Mutating a nanobody against a Meiothermus nucleotidyl transferase domain protein

The target is a polymerase nucleotidyl transferase domain-containing protein from Meiothermus, and the sequence used here may be just one domain of it. The site spans several helices and a proline-rich loop, mixing leucines and alanines with a few charged side chains.

Target sequence: MTIRERILKQLDALSPAQLAELLDDLEARTRPPLNKEAVLALREPIRALAQRYGVERLWLFGSVVRGTAQAGSDVDFLAQFARAKLEDRLDFKEGLEALLGWPVEVVEVAHLHPEVQESIWAEAVEL

The starting binder, a 113-residue nanobody: EVQLVESGGGVVQPGGSLRLSCVASRIIFSLYIFAWYRQTPGNQRDWLATINTGGSTFYADSVKGRFTVSRDNAKNTVYLQMNSLRPEDTALYYCRDIYFDYWGQGTLVTVSS

Here is the predicted structure of the unmutated complex.
Amino acid sequence: MTIRERILKQLDALSPAQLAELLDDLEARTRPPLNKEAVLALREPIRALAQRYGVERLWLFGSVVRGTAQAGSDVDFLAQFARAKLEDRLDFKEGLEALLGWPVEVVEVAHLHPEVQESIWAEAVEL
Amino acid sequence: EVQLVESGGGVVQPGGSLRLSCVASRIIFSLYIFAWYRQTPGNQRDWLATINTGGSTFYADSVKGRFTVSRDNAKNTVYLQMNSLRPEDTALYYCRDIYFDYWGQGTLVTVSS
Repeated sequence: MTIRERILKQLDALSPAQLAELLDDLEARTRPPLNKEAVLALREPIRALAQRYGVERLWLFGSVVRGTAQAGSDVDFLAQFARAKLEDRLDFKEGLEALLGWPVEVVEVAHLHPEVQESIWAEAVEL
Repeated sequence: EVQLVESGGGVVQPGGSLRLSCVASRIIFSLYIFAWYRQTPGNQRDWLATINTGGSTFYADSVKGRFTVSRDNAKNTVYLQMNSLRPEDTALYYCRDIYFDYWGQGTLVTVSS
């Protein structure tokens, strides 16, 4: 009996609640990894969010750009804000997380650590 | 491979309404983000609306308040409800799957008296 056949046979023994939990797990496992192309395909709604929260320029960087993103990786954005307001960064981050359905990190250009600037700018893709 | 098929286009008077449909095949529909675009001859495709996996919606300013994107996961279908249509809404309308970057063939909407 194949693994598939064993799984199908066991489904008959599950309650509706157990099936719902199993379906949630399966959907999470079968979701395609968020990649650079998918993020760039969403650039228009991303730019709309950026405009709403005062972001003048925006870049994508990190493991998504490098093609090394794994489950649990954040989508990393570098943002240049017109004004330094903490709530705008947090609201922008939340808006991006809602849009992408994926954890997001927003780093402000003004707060880039000198030790990582060269590597980040070398890979950064402007949105 | 993913196939997207738009339908529901047609001719409508200014101020009228249409509902477009986009049926997706060969994907687990609930896991993907979909968007609507439109295009007039000689121009780039313009983004109109996006709906994410959780059903949250995002709109271009040009259509906010007039167009509504929705999804029915049981039918593998994304909808675009278009109200208060204007002659400038005349275009070929496309749906797009964000993850695989597939586009449908388009459905034509003509708004004229």

Residues are numbered sequentially along each chain, not by an antibody scheme. Every structure and binding outcome here comes from computation, not experiment.

At the start, the binder's first binding loop, CDR1, offers Ser30 and Leu31 to target Glu27, and Ile33 to target Leu42. In CDR2, Asn52 and Phe58 meet the target around Ala98. In CDR3, Arg96 and Ile98 touch target Ala41, while Tyr99 lies on the proline-rich loop. Each step mutates the best design so far.

Step 1. Should Y99R be adopted, the target is predicted to be held far more weakly. The binder's Tyr99 rests against target Pro32 and Leu34, whereas the arginine variant cannot be placed reliably. Trading a ring for a flexible, charged chain may remove packing that this design depends on. Tyrosine stays.

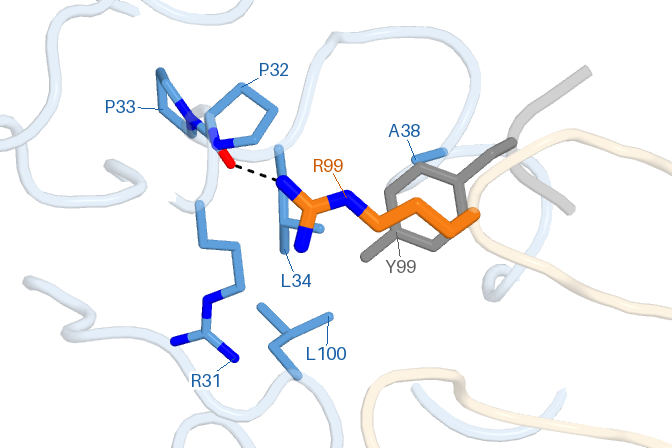
Y99R, with the old side chain in gray, the new one in orange and target residues, including Pro32 and Leu34, in blue. The close-ups each come from a single predicted structure, whose polar contacts are dashed; the text follows the consensus of the predictions, so the two can differ.

Step 2. So, I33M/N52T/F58W versus the best design so far: the variant is predicted to bind much more weakly. Binder Ile33 touches target Leu42, binder Asn52 hydrogen-bonds to the backbone of target Ala98, and binder Phe58 covers target Ala98 and Leu99. With all three changed, no dependable binding arrangement emerges. The set is dropped, with no way to single out a culprit.

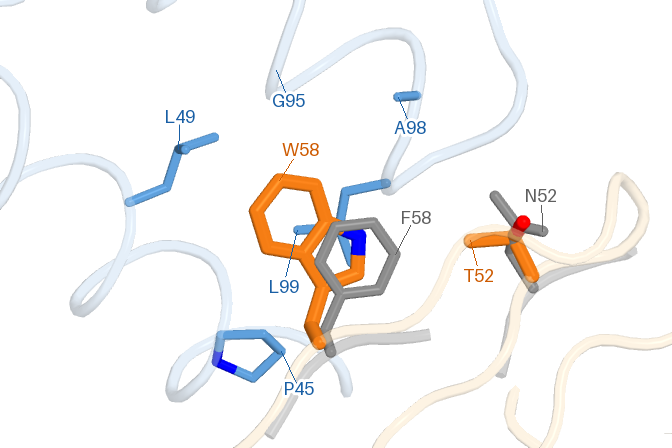
F58W and N52T near target Pro45, Ala98 and Leu99.

Step 3. Swap in I28Y/I98L and the nanobody ends up a far weaker binder in the model. Its Ile28, in CDR1, has no consistent contact, but its Ile98 sits against target Ala41 and Leu42. The variant's position is uncertain. Leucine's different branching could fit that patch less well, or the bulky tyrosine could be responsible. Neither is kept.

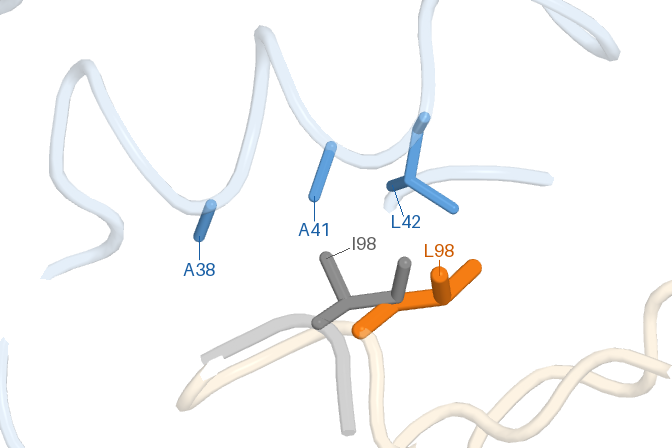
I98L beside target Ala38, Ala41 and Leu42.

Step 4. L31G/Y32F/I33P is predicted to render the binder much less potent at binding. In the original CDR1, Leu31 meets target Glu27 and Arg31, Tyr32 grazes target Pro32, and Ile33 meets target Leu42. The variant finds no convincing fit and is discarded. Glycine loosens a backbone and proline restricts it, so the loop may lose its shape along with its packing.

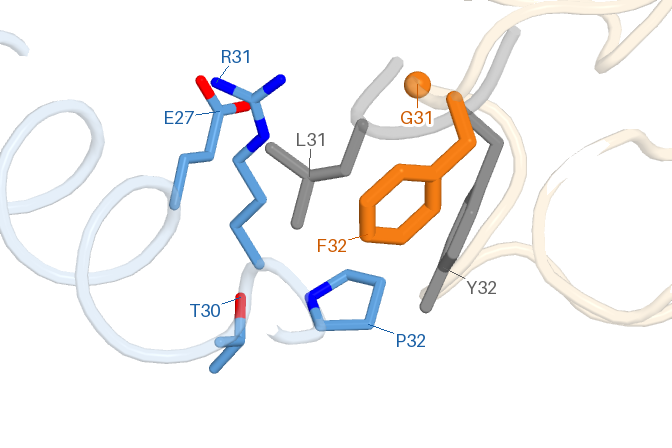
L31G and Y32F, laid onto the earlier design's pose, with target Glu27, Arg31 and Pro32.

Step 5. For predicted binding, L31V/Y32E/Y99F is roughly neutral. Binder Val31 keeps target Arg31 but no longer reaches Glu27, and binder Glu32 makes no lasting contact. Binder Phe99 lies against target Arg31 and Ala38 instead of Pro32 and Leu34. New packing may offset what is lost, and the tyrosine hydroxyls seem dispensable in this combination. The starting design remains the best so far.

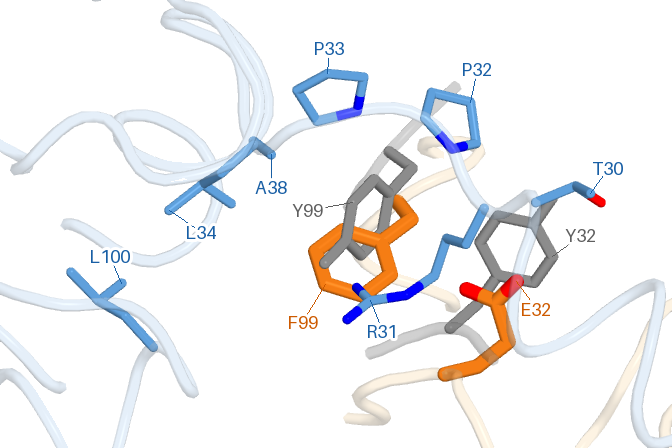
Y99F and Y32E with target Arg31, Pro32, Leu34 and Ala38.

Step 6. Should S30K/N52Q/Y99D be adopted, the expected hold on the target is weaker. Binder Ser30 hydrogen-bonds to target Glu27, and binder Asn52 to the target backbone. Longer side chains may overshoot those partners, while aspartate is an unlikely substitute for a ring lying on target Pro32 and Leu34. The variant's own contacts are unresolved, and it is left behind.

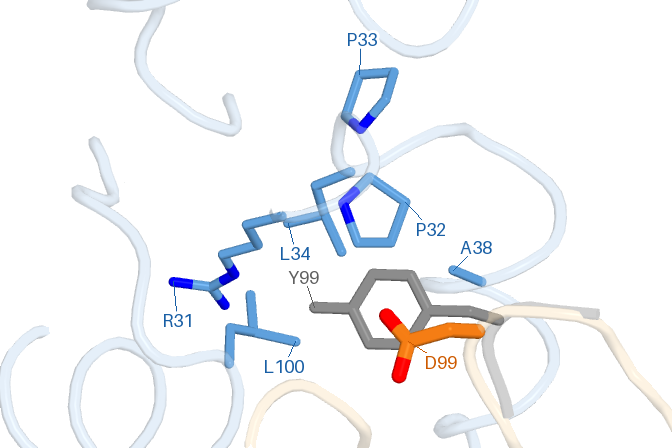
Y99D, laid onto the earlier design's pose, near target Pro32, Pro33 and Leu34.

Step 7. So, Y32K/R96T/Y99N against the best design so far: computed binding is far weaker. The binder's Arg96 both leans on target Ala41 and hydrogen-bonds to its backbone, and threonine is probably too short to do the same. The binder also gives up the rings of Tyr32 and Tyr99 near target Pro32, and there is no trustworthy pose to separate these effects. All three mutations are dropped.

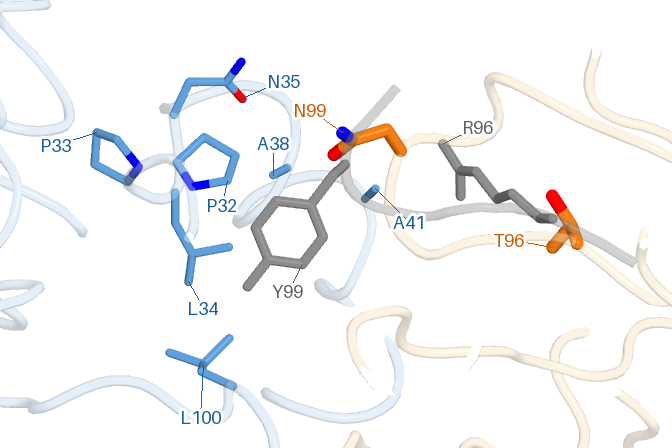
Y99N and R96T with target Pro32, Leu34, Ala38 and Ala41.

Step 8. Swap in S30N/I98V and the result is a weaker predicted binder. Asparagine may not reproduce the hydrogen bond from binder Ser30 to target Glu27. Valine, one carbon smaller than the binder's Ile98, may leave a gap over target Ala41 and Leu42. Both are guesses, since the variant does not settle clearly on the target. It is not kept.

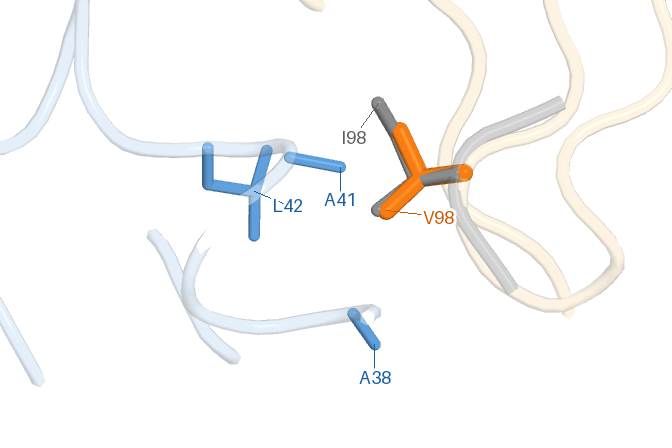
I98V next to target Ala38, Ala41 and Leu42.

Step 9. Y32G/T50W/F58Y renders the binder far less potent in modelled binding. Binder Thr50, in CDR2, only brushes target Leu42, Pro45 and Leu99, and tryptophan may need more room than exists there. The variant also adds a hydroxyl to the ring covering target Ala98 and Leu99, and removes a ring from CDR1. It cannot be positioned with confidence and is set aside.

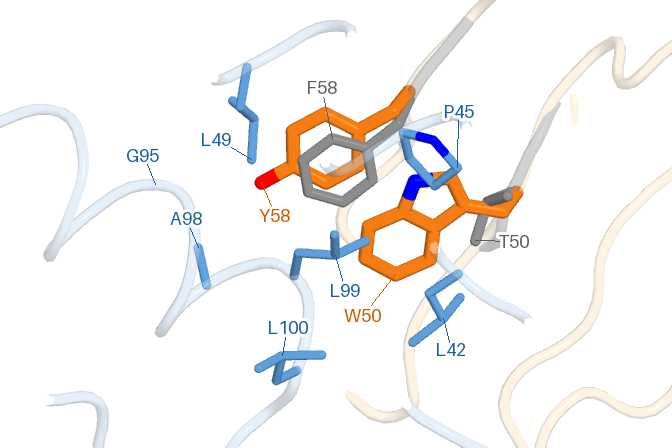
T50W and F58Y, laid onto the earlier design's pose, with target Leu42, Pro45, Ala98 and Leu99.

Step 10. For predicted binding, L31W is strongly beneficial. Where binder Leu31 touches target Glu27 and Arg31, tryptophan also covers Thr30 and Pro32 and hydrogen-bonds to the Glu27 backbone. Binder Thr53 now meets target Arg31 too. The indole ring likely suits this junction of helix and loop because it combines a broad face with a hydrogen bond donor. This lone mutation earns the credit and gives the new best design so far.

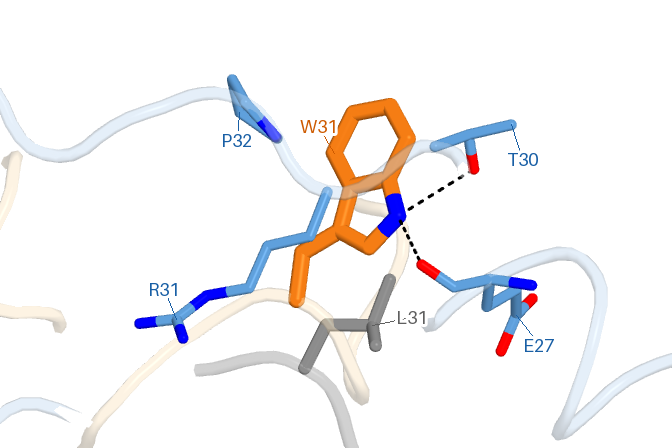
L31W with target Glu27, Thr30, Arg31 and Pro32.

Step 11. Should W31F/N52Q/Y99S be adopted, the modelled grip on the target is far weaker. Phenylalanine lacks the donor that binder Trp31 offers to target Glu27, and glutamine lengthens the side chain bonded to target Ala98. Serine removes the ring of binder Tyr99, which now lies on target Asn35 and Ala38. Any of these could explain why no reliable pose appears, and none is carried forward.

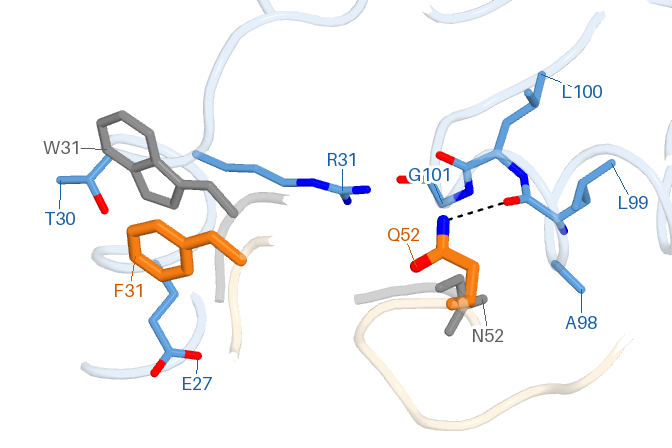
W31F and N52Q with target Glu27, Arg31, Ala98 and Leu99.

Step 12. So, I28L versus the best design so far: the variant is expected to bind more weakly. Binder Ile28 by now touches target Glu27, and leucine does as well. The losses are elsewhere: the binder's framework Tyr37 gives up a hydrogen bond to target Glu44, and its Tyr99 leaves target Ala38. A shift of the whole binder is possible, but the local contacts do not explain the result. Isoleucine stays.

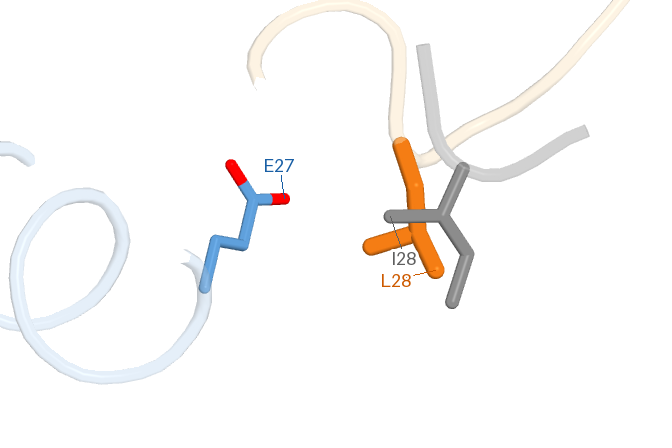
I28L beside target Glu27.

Step 13. Swap in W31K/I33Y/F58W and the nanobody is predicted to end up a much weaker binder, with no well-defined placement. Lysine cannot offer the flat face of binder Trp31, and it would put positive charge near target Arg31. The larger side chains at binder positions 33 and 58 might also crowd target Leu42 and Leu99. The set is rejected.

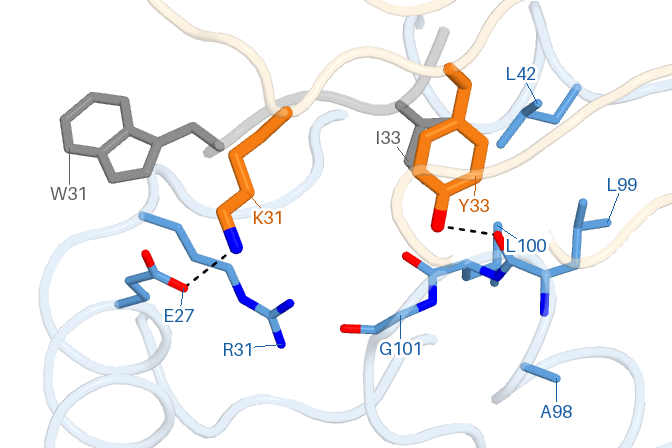
I33Y and W31K with target Glu27, Arg31, Leu42 and Leu99.

Step 14. T50F is computed to render the binder far less potent at binding. Phenylalanine presses against target Leu42, Pro45 and Leu99, which binder Thr50 only skims. Yet binder Tyr37 loses its hydrogen bond to target Glu44, and binder Tyr99 loses target Ala38. The ring may act as a wedge, gaining local contact at the expense of the wider fit. Threonine stays.

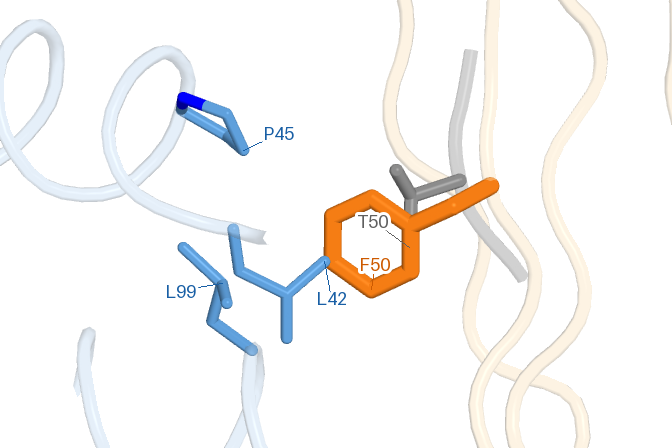
T50F with target Leu42, Pro45 and Leu99.

Step 15. For predicted binding, N52D is severely detrimental. Binder Asn52 hydrogen-bonds to the backbone of target Ala98, probably by donating to the carbonyl oxygen. Aspartate has nearly the same shape but cannot donate, and it would face that oxygen with a negative charge. This may be why the variant has no credible pose. Asparagine is retained.

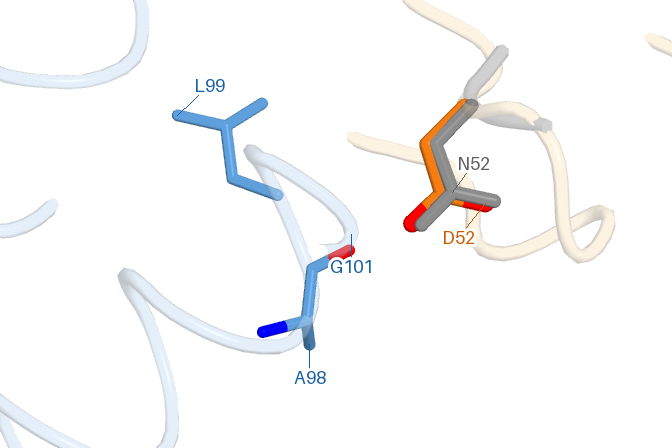
N52D near target Ala98, Leu99 and Gly101.

Step 16. Should I33M/T57A/Y99R be adopted, the target is predicted to be held more tightly. Binder Met33 keeps isoleucine's contact with target Leu42 and also reaches Leu100. Binder Arg99 keeps target Asn35, trades Ala38 for Pro32, and hydrogen-bonds to the backbone of target Pro33. Position 57 in CDR2 has no regular contact before or after. All three mutations are carried forward, and none can be credited alone.

Y99R fared badly by itself in step 1, and I33M belonged to the rejected set of step 2. The different surroundings, now including binder Trp31, may change what these side chains can do.

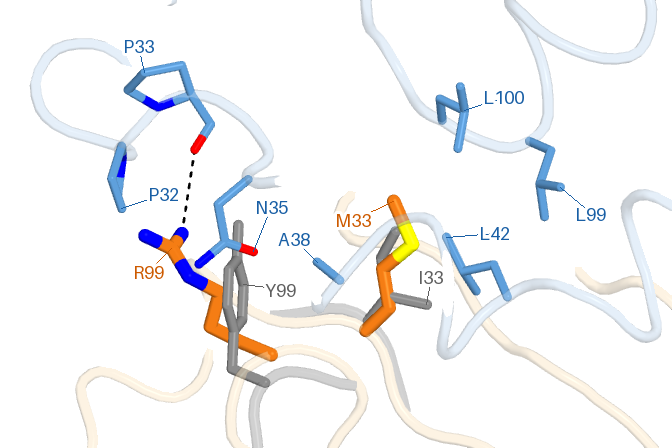
Y99R and I33M with target Pro32, Pro33, Asn35, Leu42 and Leu100.

Step 17. So, Y32H/S56G versus the best design so far: the variant is predicted to bind more tightly. Neither position 32 in CDR1 nor position 56 in CDR2 is in steady contact with the target, before or after. Elsewhere, binder Arg99 gains a hydrogen bond to the backbone of target Pro32 and leaves target Asn35. The benefit may come indirectly through loop shape, though the contacts do not settle it. Both mutations are kept.

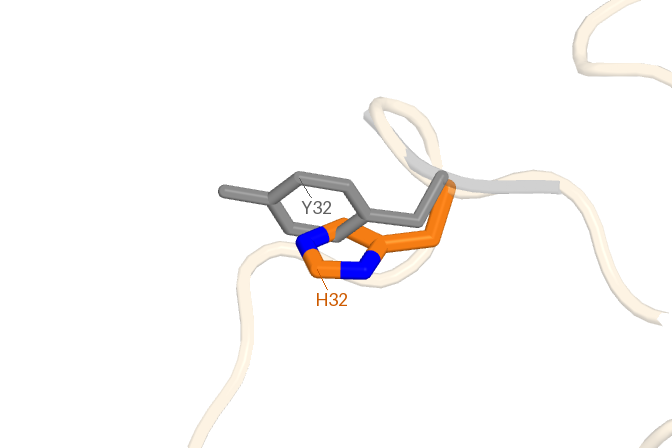
Y32H, with no target residue close enough to be drawn.

The best design overall is the one from step 17. It carries L31W/Y32H/I33M/S56G/T57A/Y99R and is predicted to bind far better than the start, with a confidently modelled interface.

Final sequence: EVQLVESGGGVVQPGGSLRLSCVASRIIFSWHMFAWYRQTPGNQRDWLATINTGGGAFYADSVKGRFTVSRDNAKNTVYLQMNSLRPEDTALYYCRDIRFDYWGQGTLVTVSS

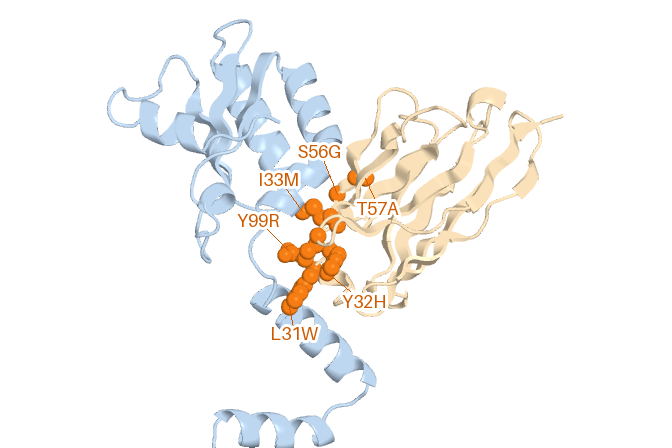
The whole final complex, with the target in pale blue, the binder in pale orange and the side chains that differ from the start as orange spheres.

What does this target want from a binder? The predictions most clearly favor tryptophan at binder position 31, spread over target Glu27, Thr30, Arg31 and Pro32 and bonded to the backbone. They also favor nonpolar side chains on the helices: binder Met33 on target Leu42 and Leu100, binder Ile98 on target Ala38, Ala41 and Leu42, binder Phe58 on target Ala98 and Leu99, and the framework's Trp47 on target Glu44 and Pro45.

Around that packing, the favored design offers hydrogen bond donors to the target's backbone: Asn52 to target Ala98 and Leu99, Arg96 to target Ala41 and, in this sequence context, Arg99 to target Pro32. Hydroxyl-bearing binder residues Ser30, Tyr37 and Thr53 bond to target Glu27, Glu44 and Arg31, respectively.

The predictions argue against a large ring at binder position 50, aspartate at 52 and leucine at 28. Less firmly, because those mutations came in groups, they also discourage short polar residues at 99 and replacements for binder Trp31, Phe58, Arg96 or Ile98.